The binder covers a mixed surface of the bacterial UPF0235 protein COU90_02235: an acidic helix and the loop after it, a neighbouring strand, and a hydrophobic patch formed by residues near the two ends of the chain. All structures and binding effects described here are computational predictions, not measurements.

Target sequence: MKVTVRVKPNAKHPGVVEHDDKSLDVSVHASPHEGEANKELIELLADYFEVSKSSIEIVGGHASRRKVVEISLWQKR

Starting antibody Fv: VH: EVQLVQSGAEVKKPGASVKVSCKASGYTSTELIMHWVRQAPGQGLEWIGGIRPDKGYLFYRRKFQGRVTMTADTSTSTVYMELSSLRSEDTAVYYCARGSEEIERSFVYWGQGTLVTVSS VL: DVQVTQSPSSLSASVGDRVTITCRSSQSYNFPNFYKFISWYLHKPGKAPQLLIYEASKRASGVPDRFSGSGSGTDFTLTISSLQPEDFATYYCQQVLSALRTFGQGTKVEIK

Co-folded model of the target and the binder:
């Protein structure tokens, strides 16, 4: 399953909001420039979907605030 | 063993805010999300959002954007949900609910419910 | 809200009847592990909802054997093999995949 994510770095209140088109706004504490934003994004999405972090993969826009994320749900485990 | 106890019923006017508490007792994890679900009269169950208590991570529907706030006090094992700019359609029974370590995604434990009535 | 559809909306039954309720999700969720995200709840007025079934077919602790869940793909079924007086209630399926934790609209089981 693929979802479009817009990342909002340096947020006081990290979290996830789903829009009607199933895109997500994800607010992270981390700075955008050190890979820490991507690590926190994965943690937030894993919590949000209640799946493992290994089920979450950024497949597009690694250096962009606008990312495509894949949630791997076809594997048993 | 795990028990969720919510604050009492509330009557509010349109435009006001309400803050509902949910206190957990027994063995509880602060890493599991505490969820909020409501049921308006004659309606089905509706998920509002949730909070991960240890990190303060917030999850909610866009429908509640700008009106819902959730906080946690891990020292008292209590989660709060505040809904602002109340409307008559916000009249509902509000439940806190969570999973267990064995059953994380489904709501194993439920609070008793808090009736919030919004009337002029 | 319309991502999960239950059928029927209500039914009338007698004690001892076999009752079947269906839950259908969008075909966009048709993948092997989707059943892990399907739960069933019982709800009576004035009480908190009660988890019956998780992961489509697993009974929660303390749930009687007359309750069973099945299904695959995006189509799931709750079955009550022999309806008891305490089973007259509203039943909800829930999809817990995606943020919405979407409940079906409910199925009310009434005494005939």
């Amino acid at each position: 399953m693929k979802v479009t994510v817009r990342v909002k770095p340096n947020a006081k209140h990290p979290g996830v909001v789903e829009h009607d088109d199933k895109s997500l706004d994800v607010s992270v504490h981390a700075s955008p420039h050190e890979g820490e934003a991507n690590k926190e994004l994965i943690e937030l999405l894993a919590d949000y979907f209640e799946v493992s972090k290994s089920s979450i993969e950024i497949v597009g826009g690694h250096a962009s605030r606008r990312k495509v994320v894949e949630i791997s749900l076809w594997q048993k485990r | 063993e795990v028990q969720l106890v919510q604050s009492g019923a509330e009557v509010k006017k349109p435009g006001a805010s309400v803050k509902v508490s949910c206190k957990a007792s027994g063995y509880t994890s602060t890493e599991l999300i505490m969820h909020w679900v409501r049921q308006a009269p004659g309606q089905g169950l509706e998920w509002i959002g949730g909070i991960r208590p240890d990190k303060g991570y917030l999850f909610y529907r866009r429908k509640f954007q700008g009106r819902v706030t959730m906080t946690a006090d891990t020292s008292t094992s209590t989660v709060y949900m505040e809904l602002s700019s109340l409307r008559s359609e916000d009249t509902a029974v509000y439940y806190c609910a969570r999973g267990s370590e064995e059953i994380e995604r489904s709501f194993v434990y439920w609070g008793q419910g808090t009736l919030v009535t919004v009337s002029s | 809200d319309v991502q999960v559809t239950q059928s029927p909306s209500s039914l009338s039954a007698s004690v001892g009847d076999r009752v079947t309720i269906t839950c259908r999700s969008s075909q966009s969720y048709n993948f092997p592990n989707f059943y892990k995200f399907i739960s069933w709840y019982l709800h009576k007025p004035g009480k908190a909802p009660q988890l019956l079934i998780y992961e489509a077919s697993k009974r929660a602790s303390g749930v009687p054997d007359r309750f069973s869940g099945s299904g695959s793909g995006t189509d799931f079924t709750l079955t009550i093999s022999s309806l008891q007086p305490e089973d007259f209630a509203t039943y909800y399926c829930q999809q817990v995949l995606s943020a919405l934790r979407t409940f079906g609209q409910g199925t009310k089981v009434e005494i005939k």

Numbering is sequential along each chain. Binder residues are labelled heavy or light, and unlabelled residues belong to the target. Initially, CDR-H2 pairs its backbone with P14 and V16 and meets the helix at E43 and D47, both third CDRs reach E50, and the light chain covers M1, L73 and W74.

## Candidate 1

By the model's reckoning, heavy G56->W, light N33->V and light R101->V give a far weaker binder than the starting design. No reliable placement emerges, so the new contacts are unknown. Valine can replace neither the hydrogen bond from light N33 to the L73 backbone nor the salt bridge from light R101 to E50, and tryptophan may crowd P14.

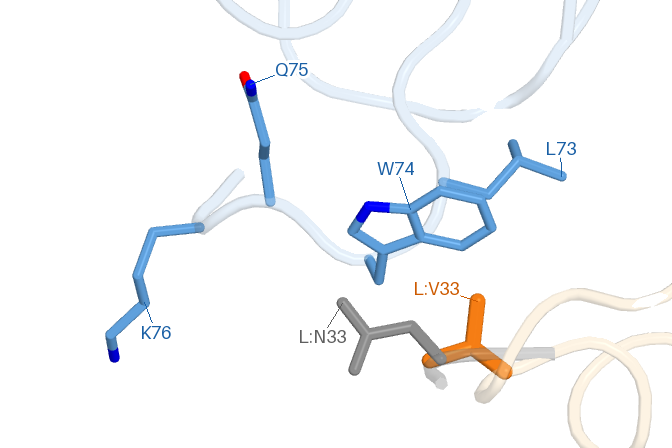
Light N33->V near L73 and W74, with the old side chain gray, the new one orange and target residues blue. In every panel, a dashed line is a polar contact in that particular model; the text counts only contacts that most of the models share.

## Candidate 2

The starting design is modified through heavy Y57->G, light N33->Y and light R101->N, and its predicted affinity falls sharply. Glycine gives up the ring that lay against P14, E43 and L44. Light Y33 touches W74 but loses L73, while light N101 lets go of Y48 and E50. Any of these losses could contribute.

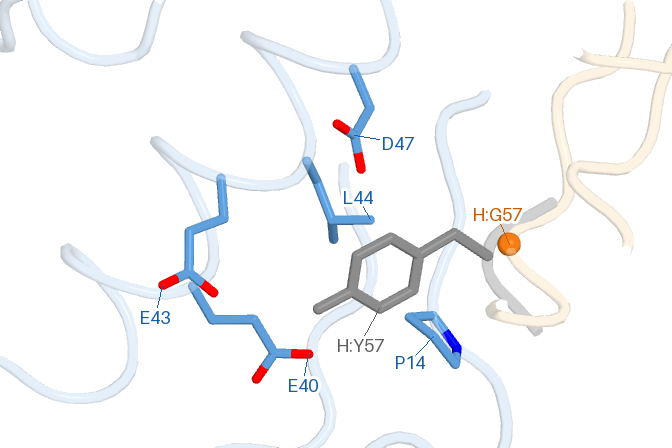
Heavy Y57->G beside P14, E43 and L44.

## Candidate 3

The variant with heavy Y57->T, light L97->I and light S98->T is predicted to bind about as well as the starting design, which stays in place. Heavy T57 only grazes the helix and light I97 loses M1, but light T98 settles against Y48 and F49. Gains and losses may cancel.

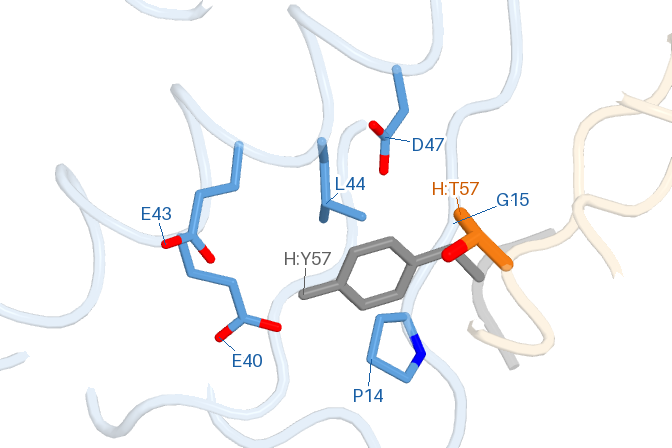
Heavy Y57->T with P14, G15, L44 and D47.

## Candidate 4

Heavy T30->G, heavy Y57->F and light R101->K are expected to strengthen the complex, and all three are carried forward. Without its hydroxyl, the heavy 57 ring loses a hydrogen bond to E43 but keeps its packing and adds D47. Light K101 retains the E50 salt bridge and releases the Y48 backbone, which now pairs with light A99. Heavy 30 makes no lasting contact in either form. A better fit along the helix is plausible, though no single mutation can be credited.

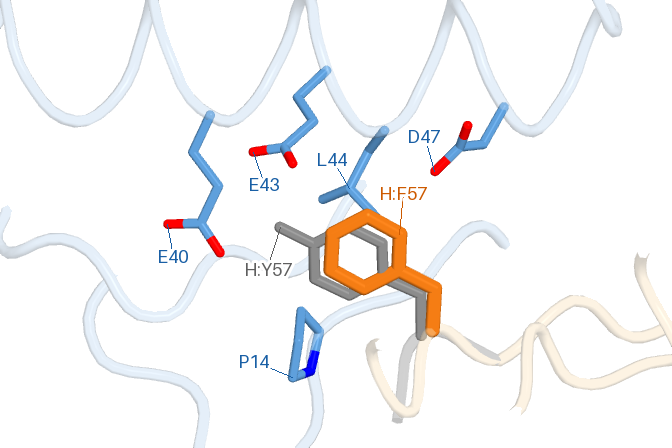
Heavy Y57->F among P14, E43, L44 and D47.

## Candidate 5

The heavy S29->N, heavy K55->R and light L100->Q variant is a far weaker predicted binder than the best design so far. Heavy 29 stays off the target, and heavy R55 preserves the E43 salt bridge. The clearest change is in CDR-L3, where glutamine loses the leucine's close fit against E18 and Y48, and light A99 loses its backbone bond to Y48.

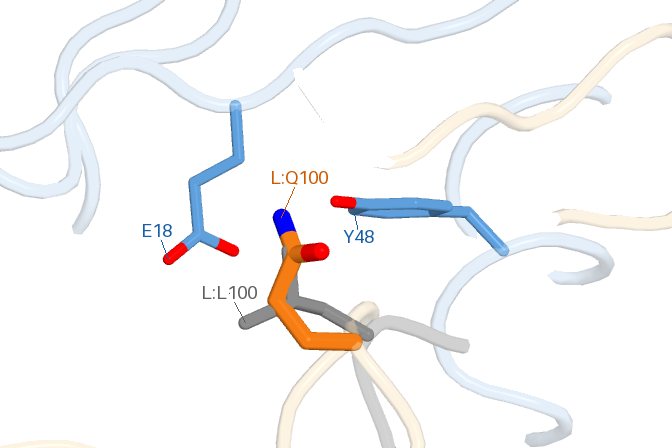
Light L100->Q beside E18 and Y48.

## Candidate 6

As the model has it, heavy K55->R, heavy G99->A and light L100->Q make a much weaker binder than the best design so far. The E43 bridge survives, and heavy A99 only brushes E50. Light Q100 again scarcely reaches E18 and Y48, and light S98 loses its packing on Y48 and F49, suggesting that the leucine helps seat the loop.

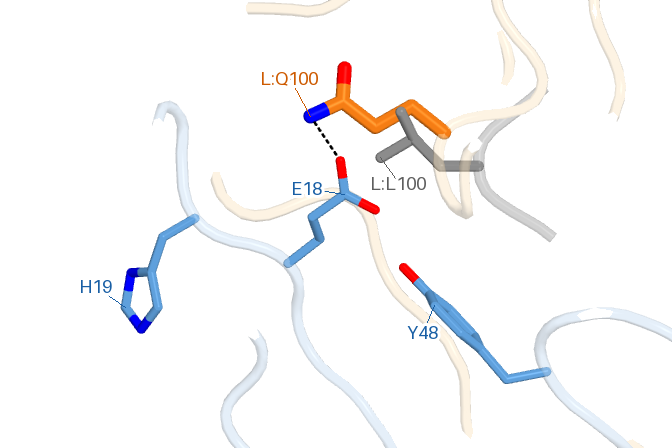
Light L100->Q with E18, H19 and Y48.

## Candidate 7

With heavy K55->R, heavy F107->L and light S98->T, computed affinity drops steeply. Arginine still pairs with E43, but light T98 loses Y48 and merely skims F49. Heavy 107 has no steady target contact before or after, so any effect there is probably indirect, perhaps through support of CDR-H3.

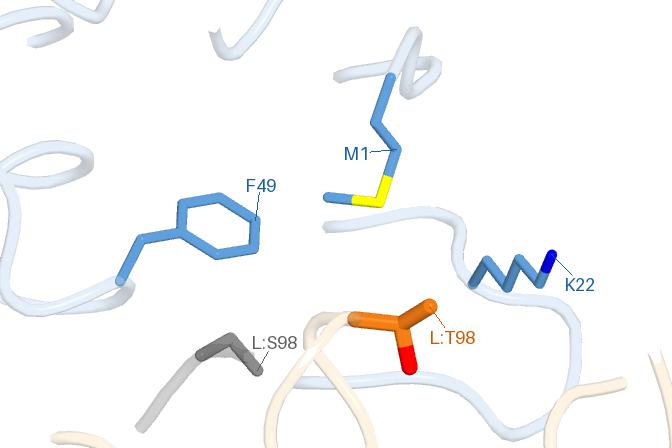
Light S98->T near M1, K22 and F49, with the old binder laid onto the new pose.

## Candidate 8

The light F31->V variant is predicted to bind better and becomes the best design so far. Phenylalanine rested on L73, whereas valine touches both L73 and M1, and light Y29 also gains M1. The smaller, branched side chain apparently lets CDR-L1 fit this hydrophobic patch more closely.

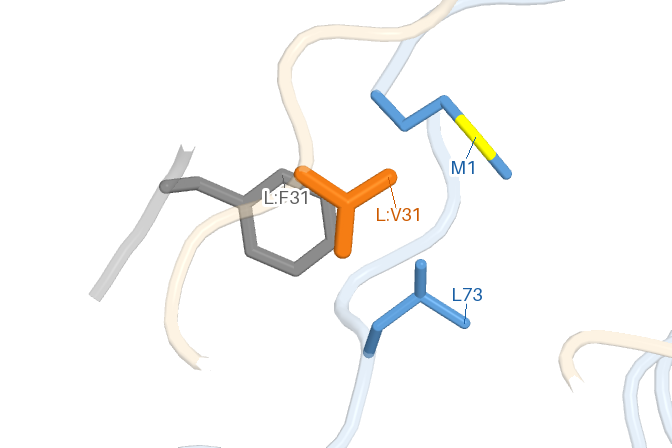
Light F31->V beside M1 and L73.

## Candidate 9

Light S28->G, light Y29->K and light L100->I are expected to weaken the complex. Isoleucine preserves contact with E18 and Y48, and light 28 remains off the target. Lysine, however, abandons the tyrosine's contacts with M1 and K22, and light V31 loses L73. This points to a disturbed CDR-L1, where a positive charge may sit poorly near K22.

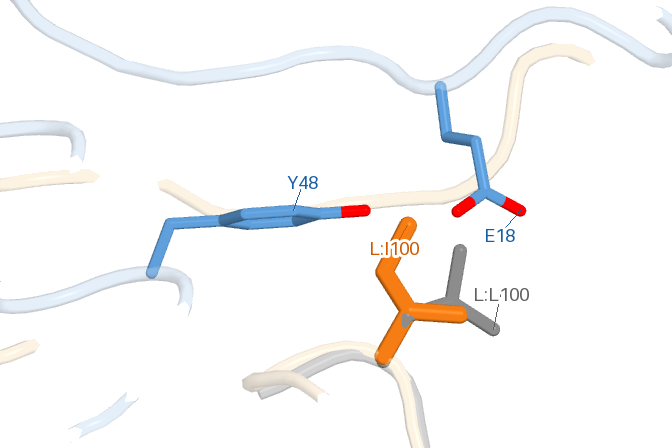
Light L100->I beside E18 and Y48.

## Candidate 10

The light S98->T variant is a weaker predicted binder than the best design so far. Both side chains lie against Y48 and F49, and the only contact lost is between light V2 and K22. The extra methyl group may be awkward here, but the contacts explain little.

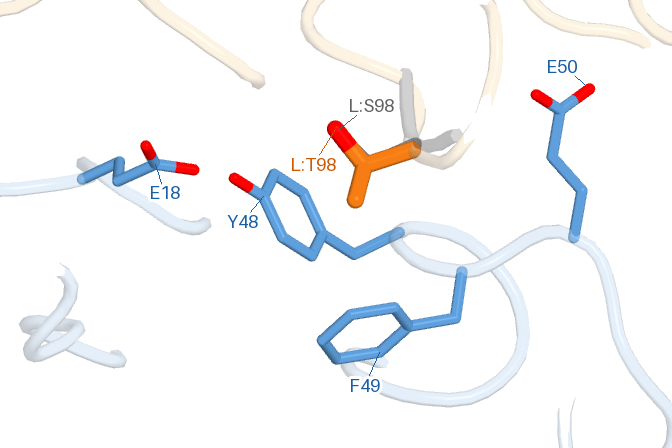
Light S98->T next to Y48 and F49.

## Candidate 11

By the model's estimate, heavy F57->W, heavy R105->S and light Y35->D yield a weaker binder than the best design so far. Tryptophan covers the same residues as phenylalanine, but nearby heavy K55 loses E43 and heavy F59 loses D47. Serine hydrogen-bonds to E50, replacing the arginine's packing there and its bonds to the F49 and E50 backbone. Light D35 has no steady contact, though it adds negative charge against an acidic partner.

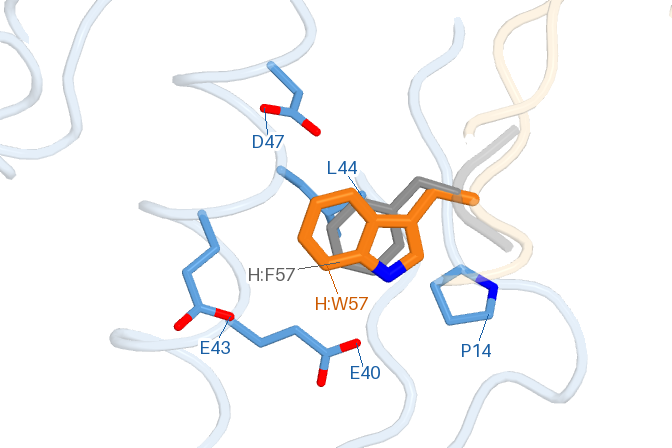
Heavy F57->W among P14, E43, L44 and D47.

## Candidate 12

The binder is altered through light Y29->F, light Y35->E and light L100->P, and its modelled affinity falls. Light F29 no longer holds M1 or K22, and light 35 still makes no lasting contact. Proline keeps E18 but loses Y48, and the hydrogen bonding of light A99 to Y48 changes. Either light-chain loop could be responsible.

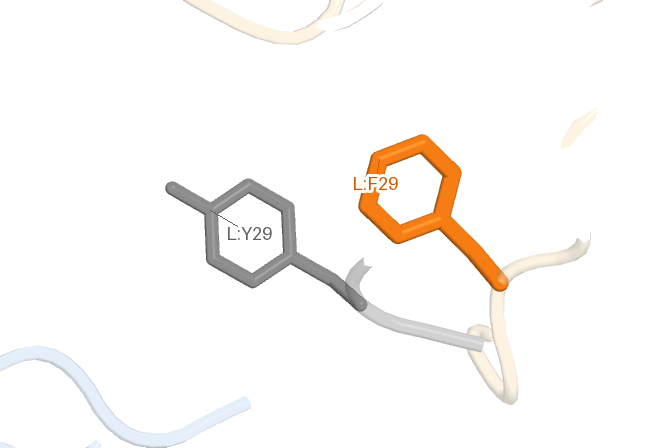
Light Y29->F, with the old binder laid onto the new pose and no target residue close enough to draw.

## Candidate 13

Heavy K55->R alone gives about equal predicted binding and is not retained. Either cation bridges to E43, although light V2 loses K22. The large declines in candidates 5 to 7 therefore probably arise from the accompanying mutations or their combination with this one.

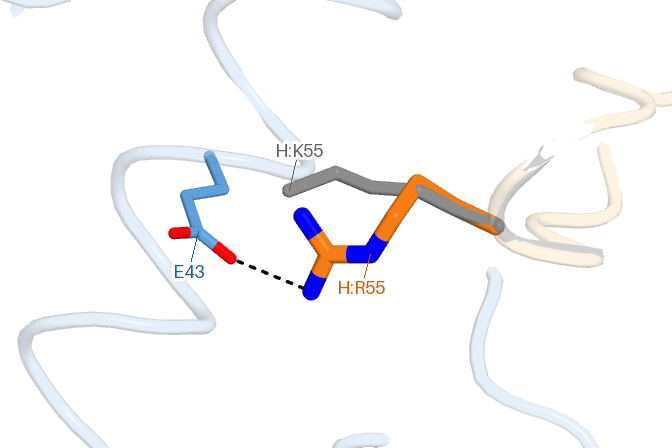
Heavy K55->R facing E43.

## Candidate 14

Heavy F57->K is expected to weaken the complex greatly. Lysine keeps L44 and forms a salt bridge with D47, but the packing on P14 and E43 disappears, as does the bridge from heavy K55 to E43. Even beside an acidic helix, a new charge pair seems a poor exchange for the ring's broad contact.

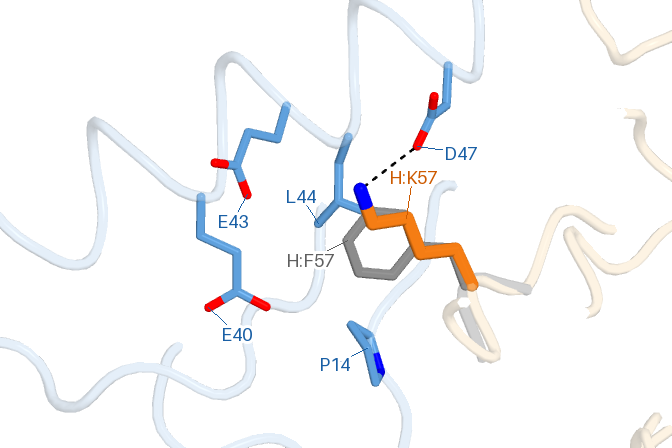
Heavy F57->K among P14, E43, L44 and D47.

## Candidate 15

The heavy F59->M variant is computed to be a far weaker binder than the best design so far. Phenylalanine spans strand and helix by touching V16, D47 and Y48, while methionine keeps only Y48. Heavy K55 also switches from E43 to D47, and light L100 loses Y48, so the rigid ring may organise its neighbours.

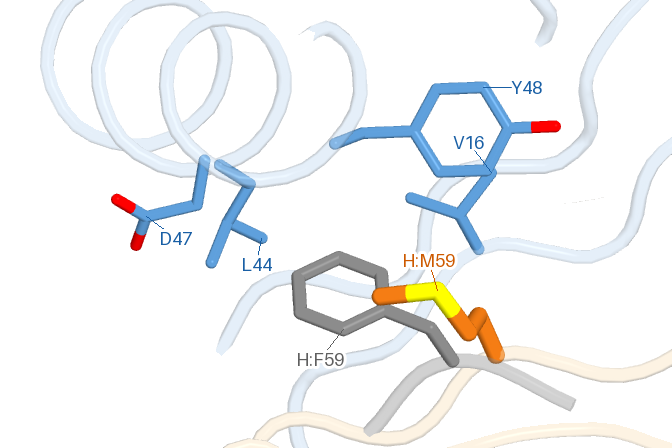
Heavy F59->M with V16, L44, D47 and Y48.

## Candidate 16

According to the model, heavy R52->K, heavy R105->Y and light Y29->F produce a much weaker binder than the best design so far. Heavy K52 touches D47 without the arginine's salt bridge, though heavy K55 gains one there. Heavy Y105 rests on E50 and K76 but lacks the hydrogen bonds to the F49 and E50 backbone. Light F29 loses K22 and only grazes M1. The separate costs cannot be resolved.

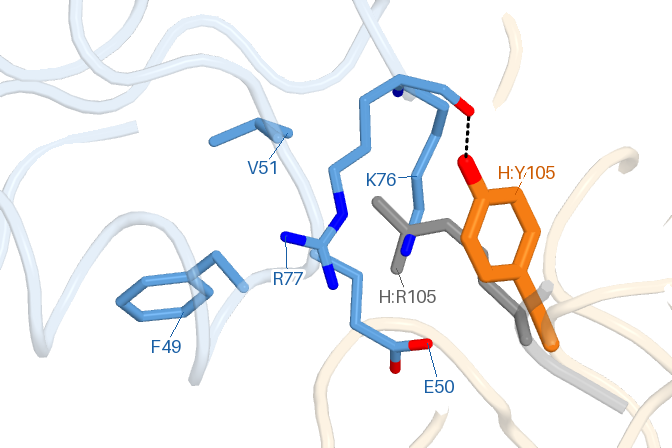
Heavy R105->Y near F49, E50 and K76.

## What the predictions favor

The best design overall is candidate 8, which carries heavy T30->G, heavy Y57->F, light F31->V and light R101->K. It is predicted to bind far better than the starting design, with a confidently modelled interface.

Final sequence: VH: EVQLVQSGAEVKKPGASVKVSCKASGYTSGELIMHWVRQAPGQGLEWIGGIRPDKGFLFYRRKFQGRVTMTADTSTSTVYMELSSLRSEDTAVYYCARGSEEIERSFVYWGQGTLVTVSS VL: DVQVTQSPSSLSASVGDRVTITCRSSQSYNVPNFYKFISWYLHKPGKAPQLLIYEASKRASGVPDRFSGSGSGTDFTLTISSLQPEDFATYYCQQVLSALKTFGQGTKVEIK

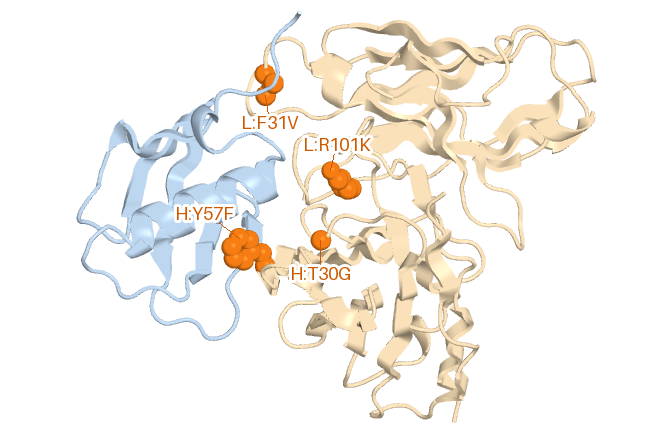
The final complex, with the target pale blue, the binder pale orange and side chains that differ from the start as orange spheres.

The predictions favor phenylalanines at heavy 57 and 59 between the target's strand and helix, flanking the backbone pairing of heavy L58. Cations surround them: heavy R52 at D47, lysine or arginine at heavy 55 for E43, light K101 at E50, and heavy R105 on the F49 and E50 backbone. On the light chain, they favor a compact valine at 31 for M1 and L73, tyrosine at 29 for M1 and K22, and serine at 98 and leucine at 100 against Y48.

Single mutations argue against lysine at heavy 57, methionine at heavy 59 and, in the final design, threonine at light 98. Combined mutations suggest, less firmly, avoiding a polar residue at light 100 and leaving light Y29, heavy R52 and heavy R105 in place.